Interviewer: What stands out at this site on the bacterial thioesterase YiiD_Cterm?

Designer: A phenylalanine on a target helix, among greasy side chains fringed with arginines. Every structure and outcome here is computed rather than measured.

Interviewer: The target sequence is: MSKVHTMFERIARIPLGRHVFSRFVSLRAPYFSTIRPLITELRPGSCTIVMKDRWAVRNHLKTVHAIAMCNLCELTMGMALHPGMPSHLRWIPREMRARYLKKARGTLTGRCEFDPGRLHTGDNDLLVTVSDSSGDTVMDAVITVLVSEVKSA

The starting binder, a 91-residue minibinder, is: HIEFEEVEDEDGGYYIIIFRLPVKVGGKEYDITFVLRFSKKQKLTPEALEVLKDLAEFFEEMVSEDPSEEDAIFMVREFQGILRLLVRSVQ

Here is the predicted structure of the unmutated complex.
Amino acid sequence: MSKVHTMFERIARIPLGRHVFSRFVSLRAPYFSTIRPLITELRPGSCTIVMKDRWAVRNHLKTVHAIAMCNLCELTMGMALHPGMPSHLRWIPREMRARYLKKARGTLTGRCEFDPGRLHTGDNDLLVTVSDSSGDTVMDAVITVLVSEVKSA
Amino acid sequence: HIEFEEVEDEDGGYYIIIFRLPVKVGGKEYDITFVLRFSKKQKLTPEALEVLKDLAEFFEEMVSEDPSEEDAIFMVREFQGILRLLVRSVQ
């Protein structure tokens, strides 16, 4: 279990602890803070993040902006993947293929889940789904990540 | 870099937690000190203290990369806000 996963487990026992953790994660990658993410579940290969439908994340049609949802997808995938990545491996995103399936209103939930044991060097495709409060999928995205070995001298 | 002090007073006392973090900004060295005060009436559990240590360690790693002055100010202000939220969360 990585230090990040251990920290999440500890802090989640404190009232508002998930909010503290999520704000700290946003500090390390400040652009993600624009959606004010709340990480509600975090394990190796698994992450759930909630975002509220705030005025600042809406498009001119008064639905949640497609780019805000892409932000949610990348953060959810990154948190599902990065904290459990073995120290001899690194990753970079190569592609996001997004489908916008339903107009997004209200609180949205991003979910990424995969078997960490199936990660391999090379391209790995990871699925993120975004659902609304009704449980309907409003967006999904396949993010291709390139996993490679950290070369040492 | 975390120091812990107890102070007694008429209302049961309080804990002071002091973070001293050396930071290098633009090639210049600074010491940043965060001071947190918890009433002994709060539920400052061992778990909360471990969270505080974890946050301090990750923040120290983040600022070790010699950020620009503007970035360092942002990082420090945000971390102070995170610490204040943590203090409120243990009440």

Do the binder swaps valine 51 to isoleucine and phenylalanine 58 to glutamine weaken the interaction?

Designer: No, it is predicted to tighten, making this mutant the current lead. Both sit on the binder's first helix. Ile51 keeps valine's contacts with the target's Arg10, Ile11 and Ile14. Gln58 leaves the target's Met7, stays against Phe24, that central phenylalanine, and hydrogen-bonds to Arg28. Either swap could be responsible.

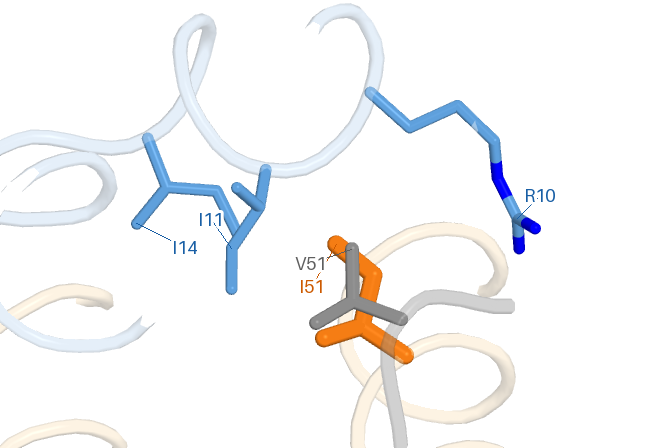
Valine 51 to isoleucine near target Arg10, Ile11 and Ile14, with the old side chain gray, the new orange and the target blue. Here and below, any dashes link polar atoms that lie close in one sampled model; the text follows the consensus of the predictions, so the two can differ.

Interviewer: Do isoleucine 82 to valine and leucine 85 to arginine reduce binding?

Designer: Yes, predicted binding falls sharply. On the binder's second helix, the shorter Val82 no longer reaches target Leu27. Arg85 abandons the target's Leu16 and His19 and approaches its Arg23, where like charges probably repel.

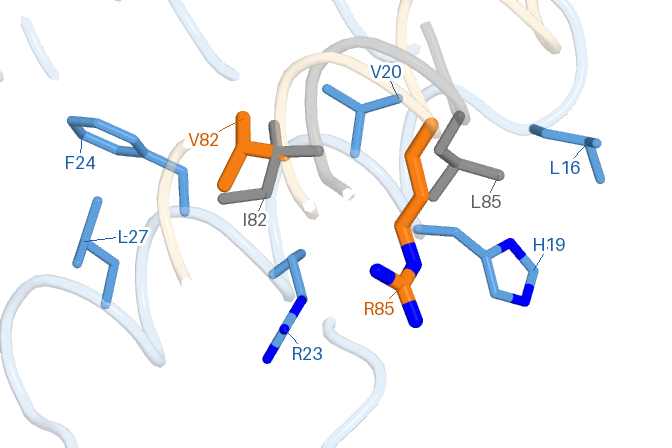
Isoleucine 82 to valine and leucine 85 to arginine near target His19, Arg23 and Leu27.

Interviewer: Is the mutant with leucine 86 to tyrosine and serine 89 to leucine a better binder?

Designer: No, it's predicted to be far poorer. Further along that helix, Tyr86 presses against the target's Ile11, Ile14 and Val20, while Leu89 keeps serine's contact with target Leu16. But the binder's Ile51, Gln58 and Leu85 lose contacts, so the added bulk may unseat the helices.

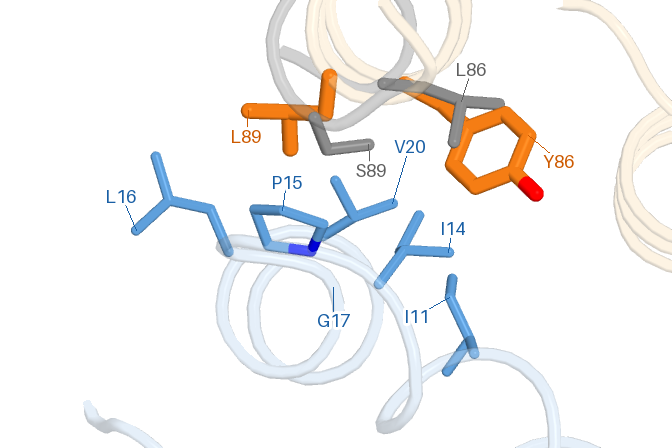
Leucine 86 to tyrosine and serine 89 to leucine near target Ile14, Leu16 and Val20.

Interviewer: Would leucine 55 to valine and serine 89 to methionine be worth keeping?

Designer: No, predicted binding declines steeply. Leu55, on the first helix, rests on the target's Met7 and Phe24, and valine may be too short to replace it. The mutant has no reliable placement, so that remains conjecture.

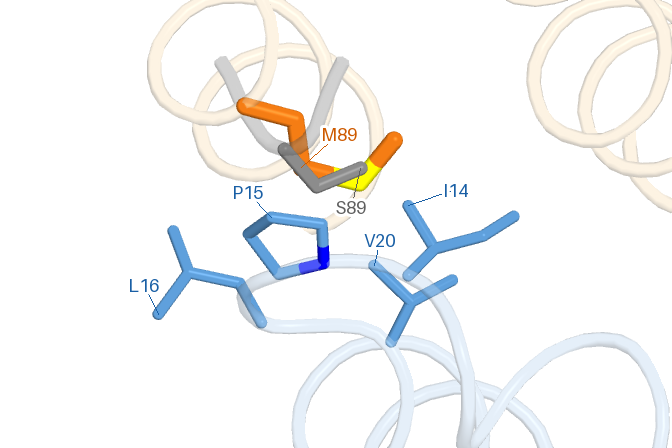
Serine 89 to methionine near target Pro15 and Leu16.

Interviewer: Would isoleucine 51 to tryptophan with methionine 75 to valine beat the current lead?

Designer: Probably not; it's expected to fall far short. Again, the modelled position is uncertain. Tryptophan may crowd the space beside target Ile11 and Ile14, and valine may lack the reach of the second helix's Met75 to target Leu27.

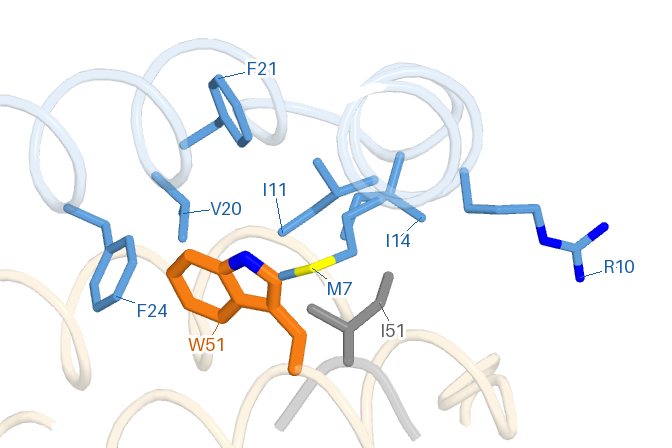
Isoleucine 51 to tryptophan near target Arg10, Ile11 and Ile14.

Interviewer: Do glycine 81 to glutamate and isoleucine 82 to glutamate weaken the interaction?

Designer: Yes, severely, in the prediction. Glu81, like glycine, only grazes the target's Arg23. Glu82 forms a salt bridge with it, but loses target Leu27 and puts charge against Val20 and Phe24. Burying that charge probably costs more than the bridge repays.

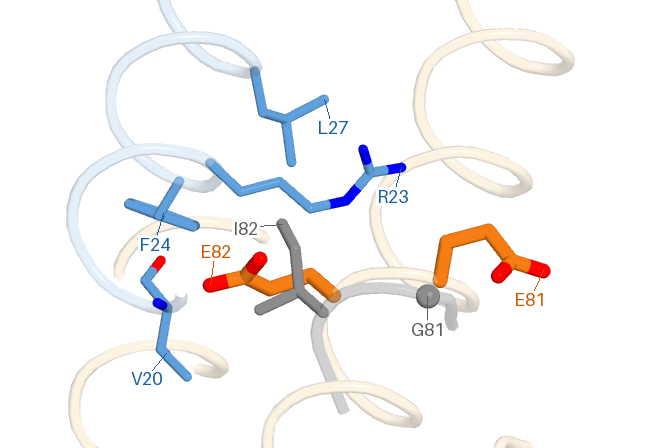
Glycine 81 and isoleucine 82, each to glutamate, near target Arg23, Phe24 and Leu27.

Interviewer: Do phenylalanine 79 to tyrosine and serine 89 to alanine reduce binding?

Designer: Yes, the prediction is weaker. Tyr79, on the second helix, keeps the target's Phe24 but loses Leu27, and Ala89 merely brushes target Pro15 and Leu16. Perhaps a hydroxyl is unwelcome at the greasy first spot and useful at the second.

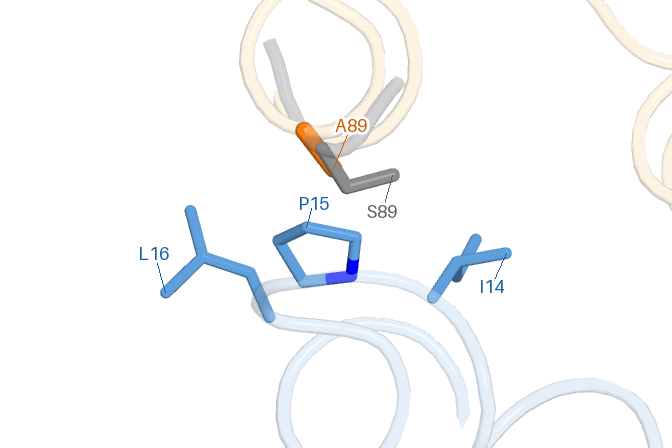
Serine 89 to alanine near target Ile14, Pro15 and Leu16.

Interviewer: Does aspartate 54 to lysine with glutamine 58 to phenylalanine make a better binder?

Designer: No, a poorer one, as modelled. Lys54, on the first helix, trades a salt bridge with the target's Arg10 for contact with Met7. Phe58 still meets target Phe24 but cannot hydrogen-bond to Arg28. Either lost polar pairing could matter.

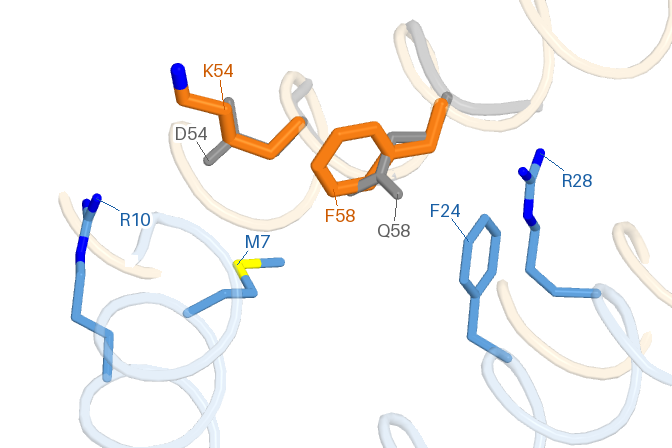
Aspartate 54 to lysine and glutamine 58 to phenylalanine near target Arg10, Phe24 and Arg28.

Interviewer: Are alanine 48 to valine and valine 76 to isoleucine worth adopting?

Designer: Yes, predicted binding improves, and both enter the current lead. Position 48, on the first helix, still only skims target Ile14, and 76, on the second, makes no lasting target contact. Binder Leu86 gains target Val20 while Leu85 loses Leu16. The helices may settle differently, but the contacts offer no clear explanation.

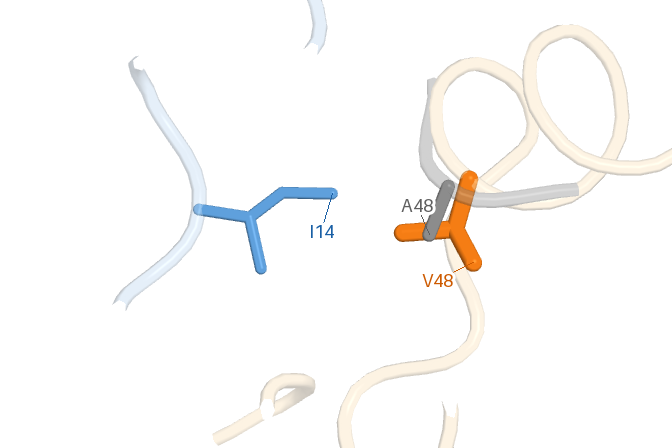
Alanine 48 to valine near target Ile14.

Interviewer: Would glutamate 47 to methionine with glutamate 78 to leucine outperform the current lead?

Designer: Probably not; it's predicted to trail badly. Met47, on the first helix, touches the target's Arg13, and Leu78, on the second, keeps target Leu27. But the glutamates' salt bridges to target Arg13 and Arg23 vanish, and greasy contact apparently cannot compensate.

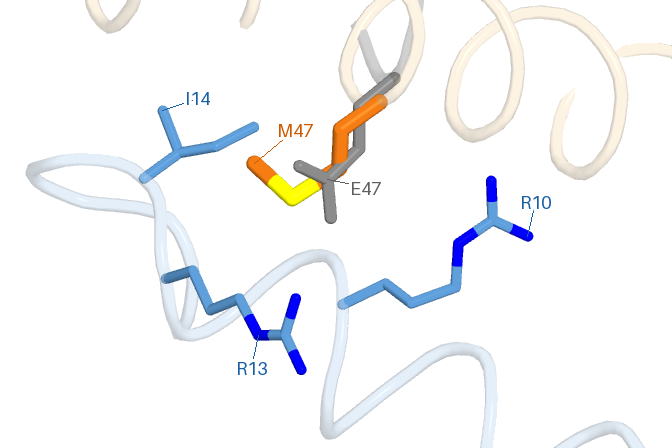
Glutamate 47 to methionine near target Arg10, Arg13 and Ile14.

Interviewer: Do glutamate 47 to valine and leucine 55 to tyrosine weaken the interaction?

Designer: No, the prediction is essentially unaffected, so the current lead stays. Val47 exchanges the bridge to target Arg13 for contact with Arg10. Tyr55 keeps target Phe24 and adds Ile11. Either that bridge is dispensable or tyrosine offsets its loss.

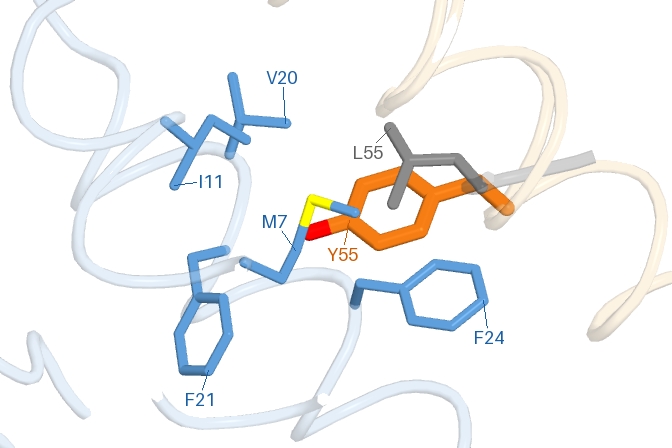
Leucine 55 to tyrosine near target Met7, Ile11 and Phe24.

Interviewer: Do tyrosine 15 to arginine and aspartate 31 to asparagine reduce binding?

Designer: No, they increase predicted binding, and this mutant becomes the current lead. Both lie on binder strands, with no steady target contact before or after, so the interface doesn't explain the gain.

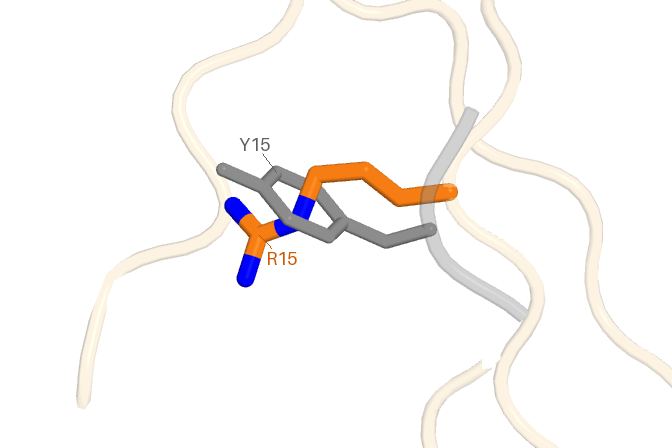
Tyrosine 15 to arginine, with no target residue close enough to draw.

Interviewer: Is the mutant with glutamate 8 to aspartate and aspartate 66 to alanine a better binder?

Designer: No, they're predicted to be on par, and neither swap is kept. These strand and loop positions make no sustained target contact either way. Binder Gln58 loses its hydrogen bond to target Arg28, suggesting that bond isn't essential.

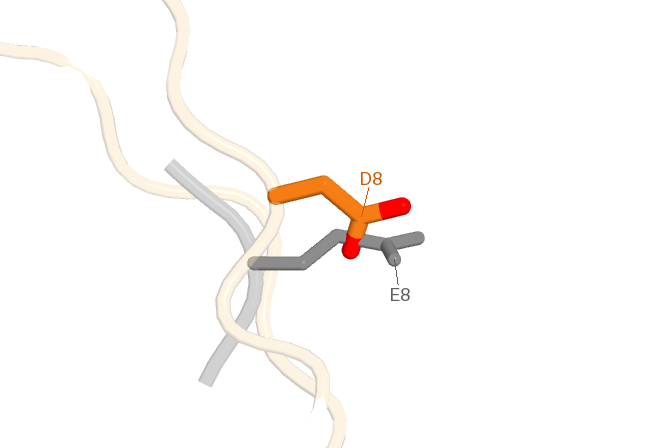
Glutamate 8 to aspartate, with no target residue within drawing range.

Interviewer: Would leucine 55 to alanine and glutamine 91 to leucine be worth keeping?

Designer: No, computed binding drops heavily. The binder's terminal residue touches target Pro15 either way. Ala55 loses the target's Met7 and scarcely reaches Phe24, probably leaving a hollow. That fits valine faring badly here while tyrosine is tolerated.

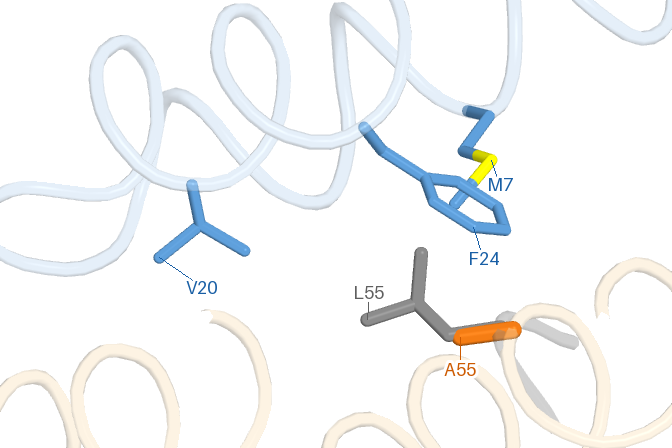
Leucine 55 to alanine near target Met7, Val20 and Phe24.

Interviewer: Would phenylalanine 59 to leucine with phenylalanine 79 to leucine beat the current lead?

Designer: Probably not; the prediction puts it far behind. Leu59, on the first helix, shifts from the target's Leu27 to Phe24, while Leu79 loses steady target contact. The larger rings seem to fill this space better.

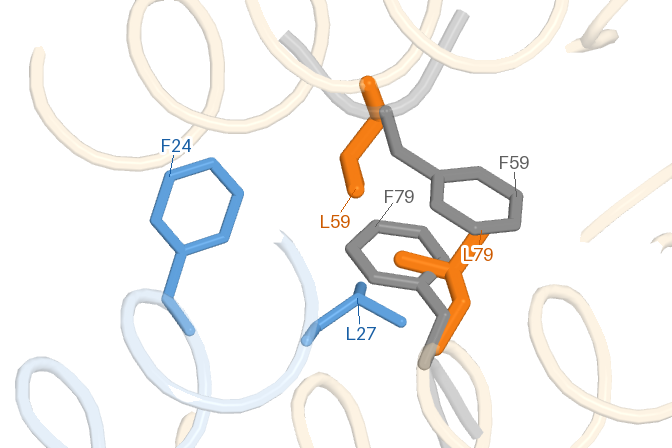
Phenylalanines 59 and 79, each to leucine, near target Phe24 and Leu27.

Interviewer: Do glutamate 47 to aspartate and phenylalanine 79 to aspartate weaken the interaction?

Designer: Yes, the modelled loss is large. No dependable placement emerges, so the new contacts are unknown. I suspect Asp79, which substitutes a small, charged group for the ring against target Phe24, though the shorter Asp47 might also miss target Arg13.

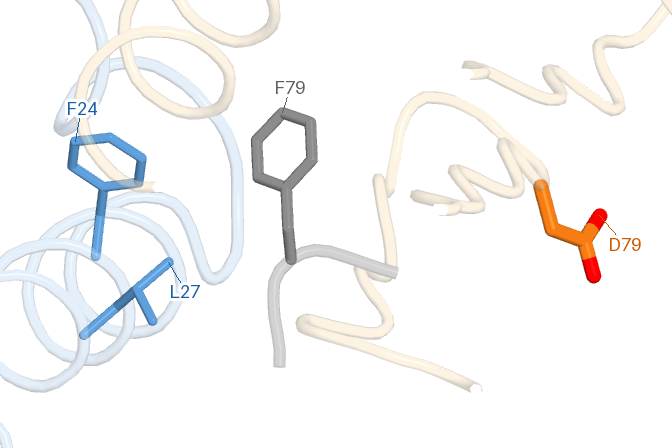
Phenylalanine 79 to aspartate, laid onto the earlier design's pose, near target Phe24 and Leu27.

Interviewer: Do phenylalanine 59 to methionine and methionine 62 to leucine reduce binding?

Designer: Yes, they're predicted to reduce it. Met59 only glances off the target's Leu27, where the ring sat snugly. Leu62, a turn along, keeps target Leu27 but loses Arg28. Both changes plausibly loosen the packing.

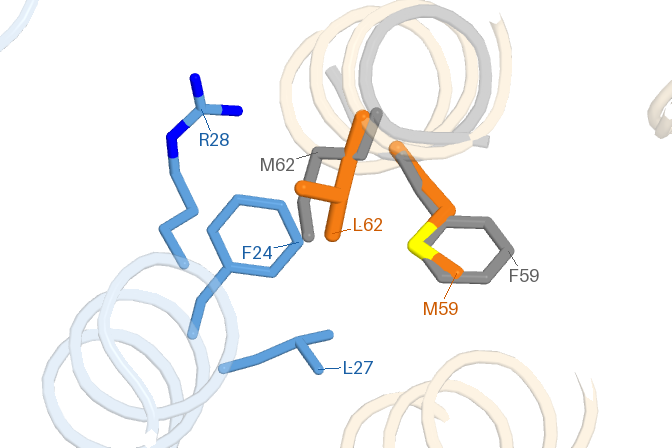
Phenylalanine 59 to methionine and methionine 62 to leucine near target Phe24, Leu27 and Arg28.

Interviewer: Which design comes out best?

Designer: The one carrying Arg15, Asn31, Val48, Ile51, Gln58 and Ile76. It has a confidently modelled interface and is predicted to bind far better than the start.

Its sequence is: HIEFEEVEDEDGGYRIIIFRLPVKVGGKEYNITFVLRFSKKQKLTPEVLEILKDLAEQFEEMVSEDPSEEDAIFMIREFQGILRLLVRSVQ

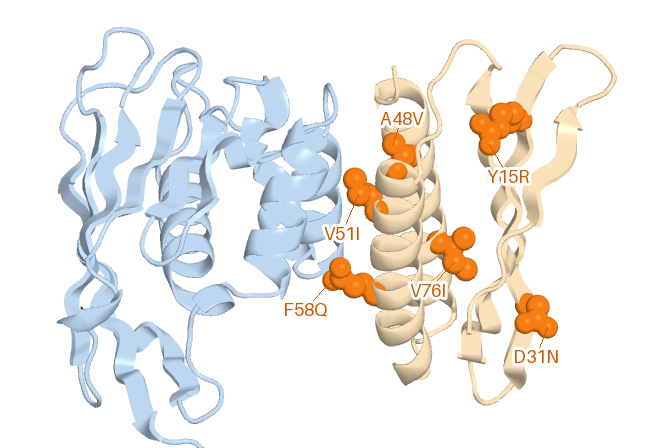
The final complex, with the target pale blue, the binder pale orange and side chains that differ from the start as orange spheres.

Interviewer: What does this target want from a binder?

Designer: Because the swaps come in pairs, individual preferences are inferences. The predictions favor two helices covering the target's Phe24 and Leu27 with substantial hydrophobic side chains: leucine or perhaps tyrosine at binder position 55, phenylalanines at 59 and 79, methionine at 62 and isoleucine at 82. Alongside, they favor binder Ile51 against target Ile11, and Leu85 and Leu86 against Val20.

At the rim, they favor polar partners: binder Asp54 for target Arg10, Gln58 for Arg28, Glu78 near Arg23, and Ser89, which hydrogen-bonds to the backbone of target Pro15 in the final model. They disfavor shrinking or charging the hydrophobic core, adding much bulk at binder positions 51, 86 or 89, and facing the target's arginines with positive charges.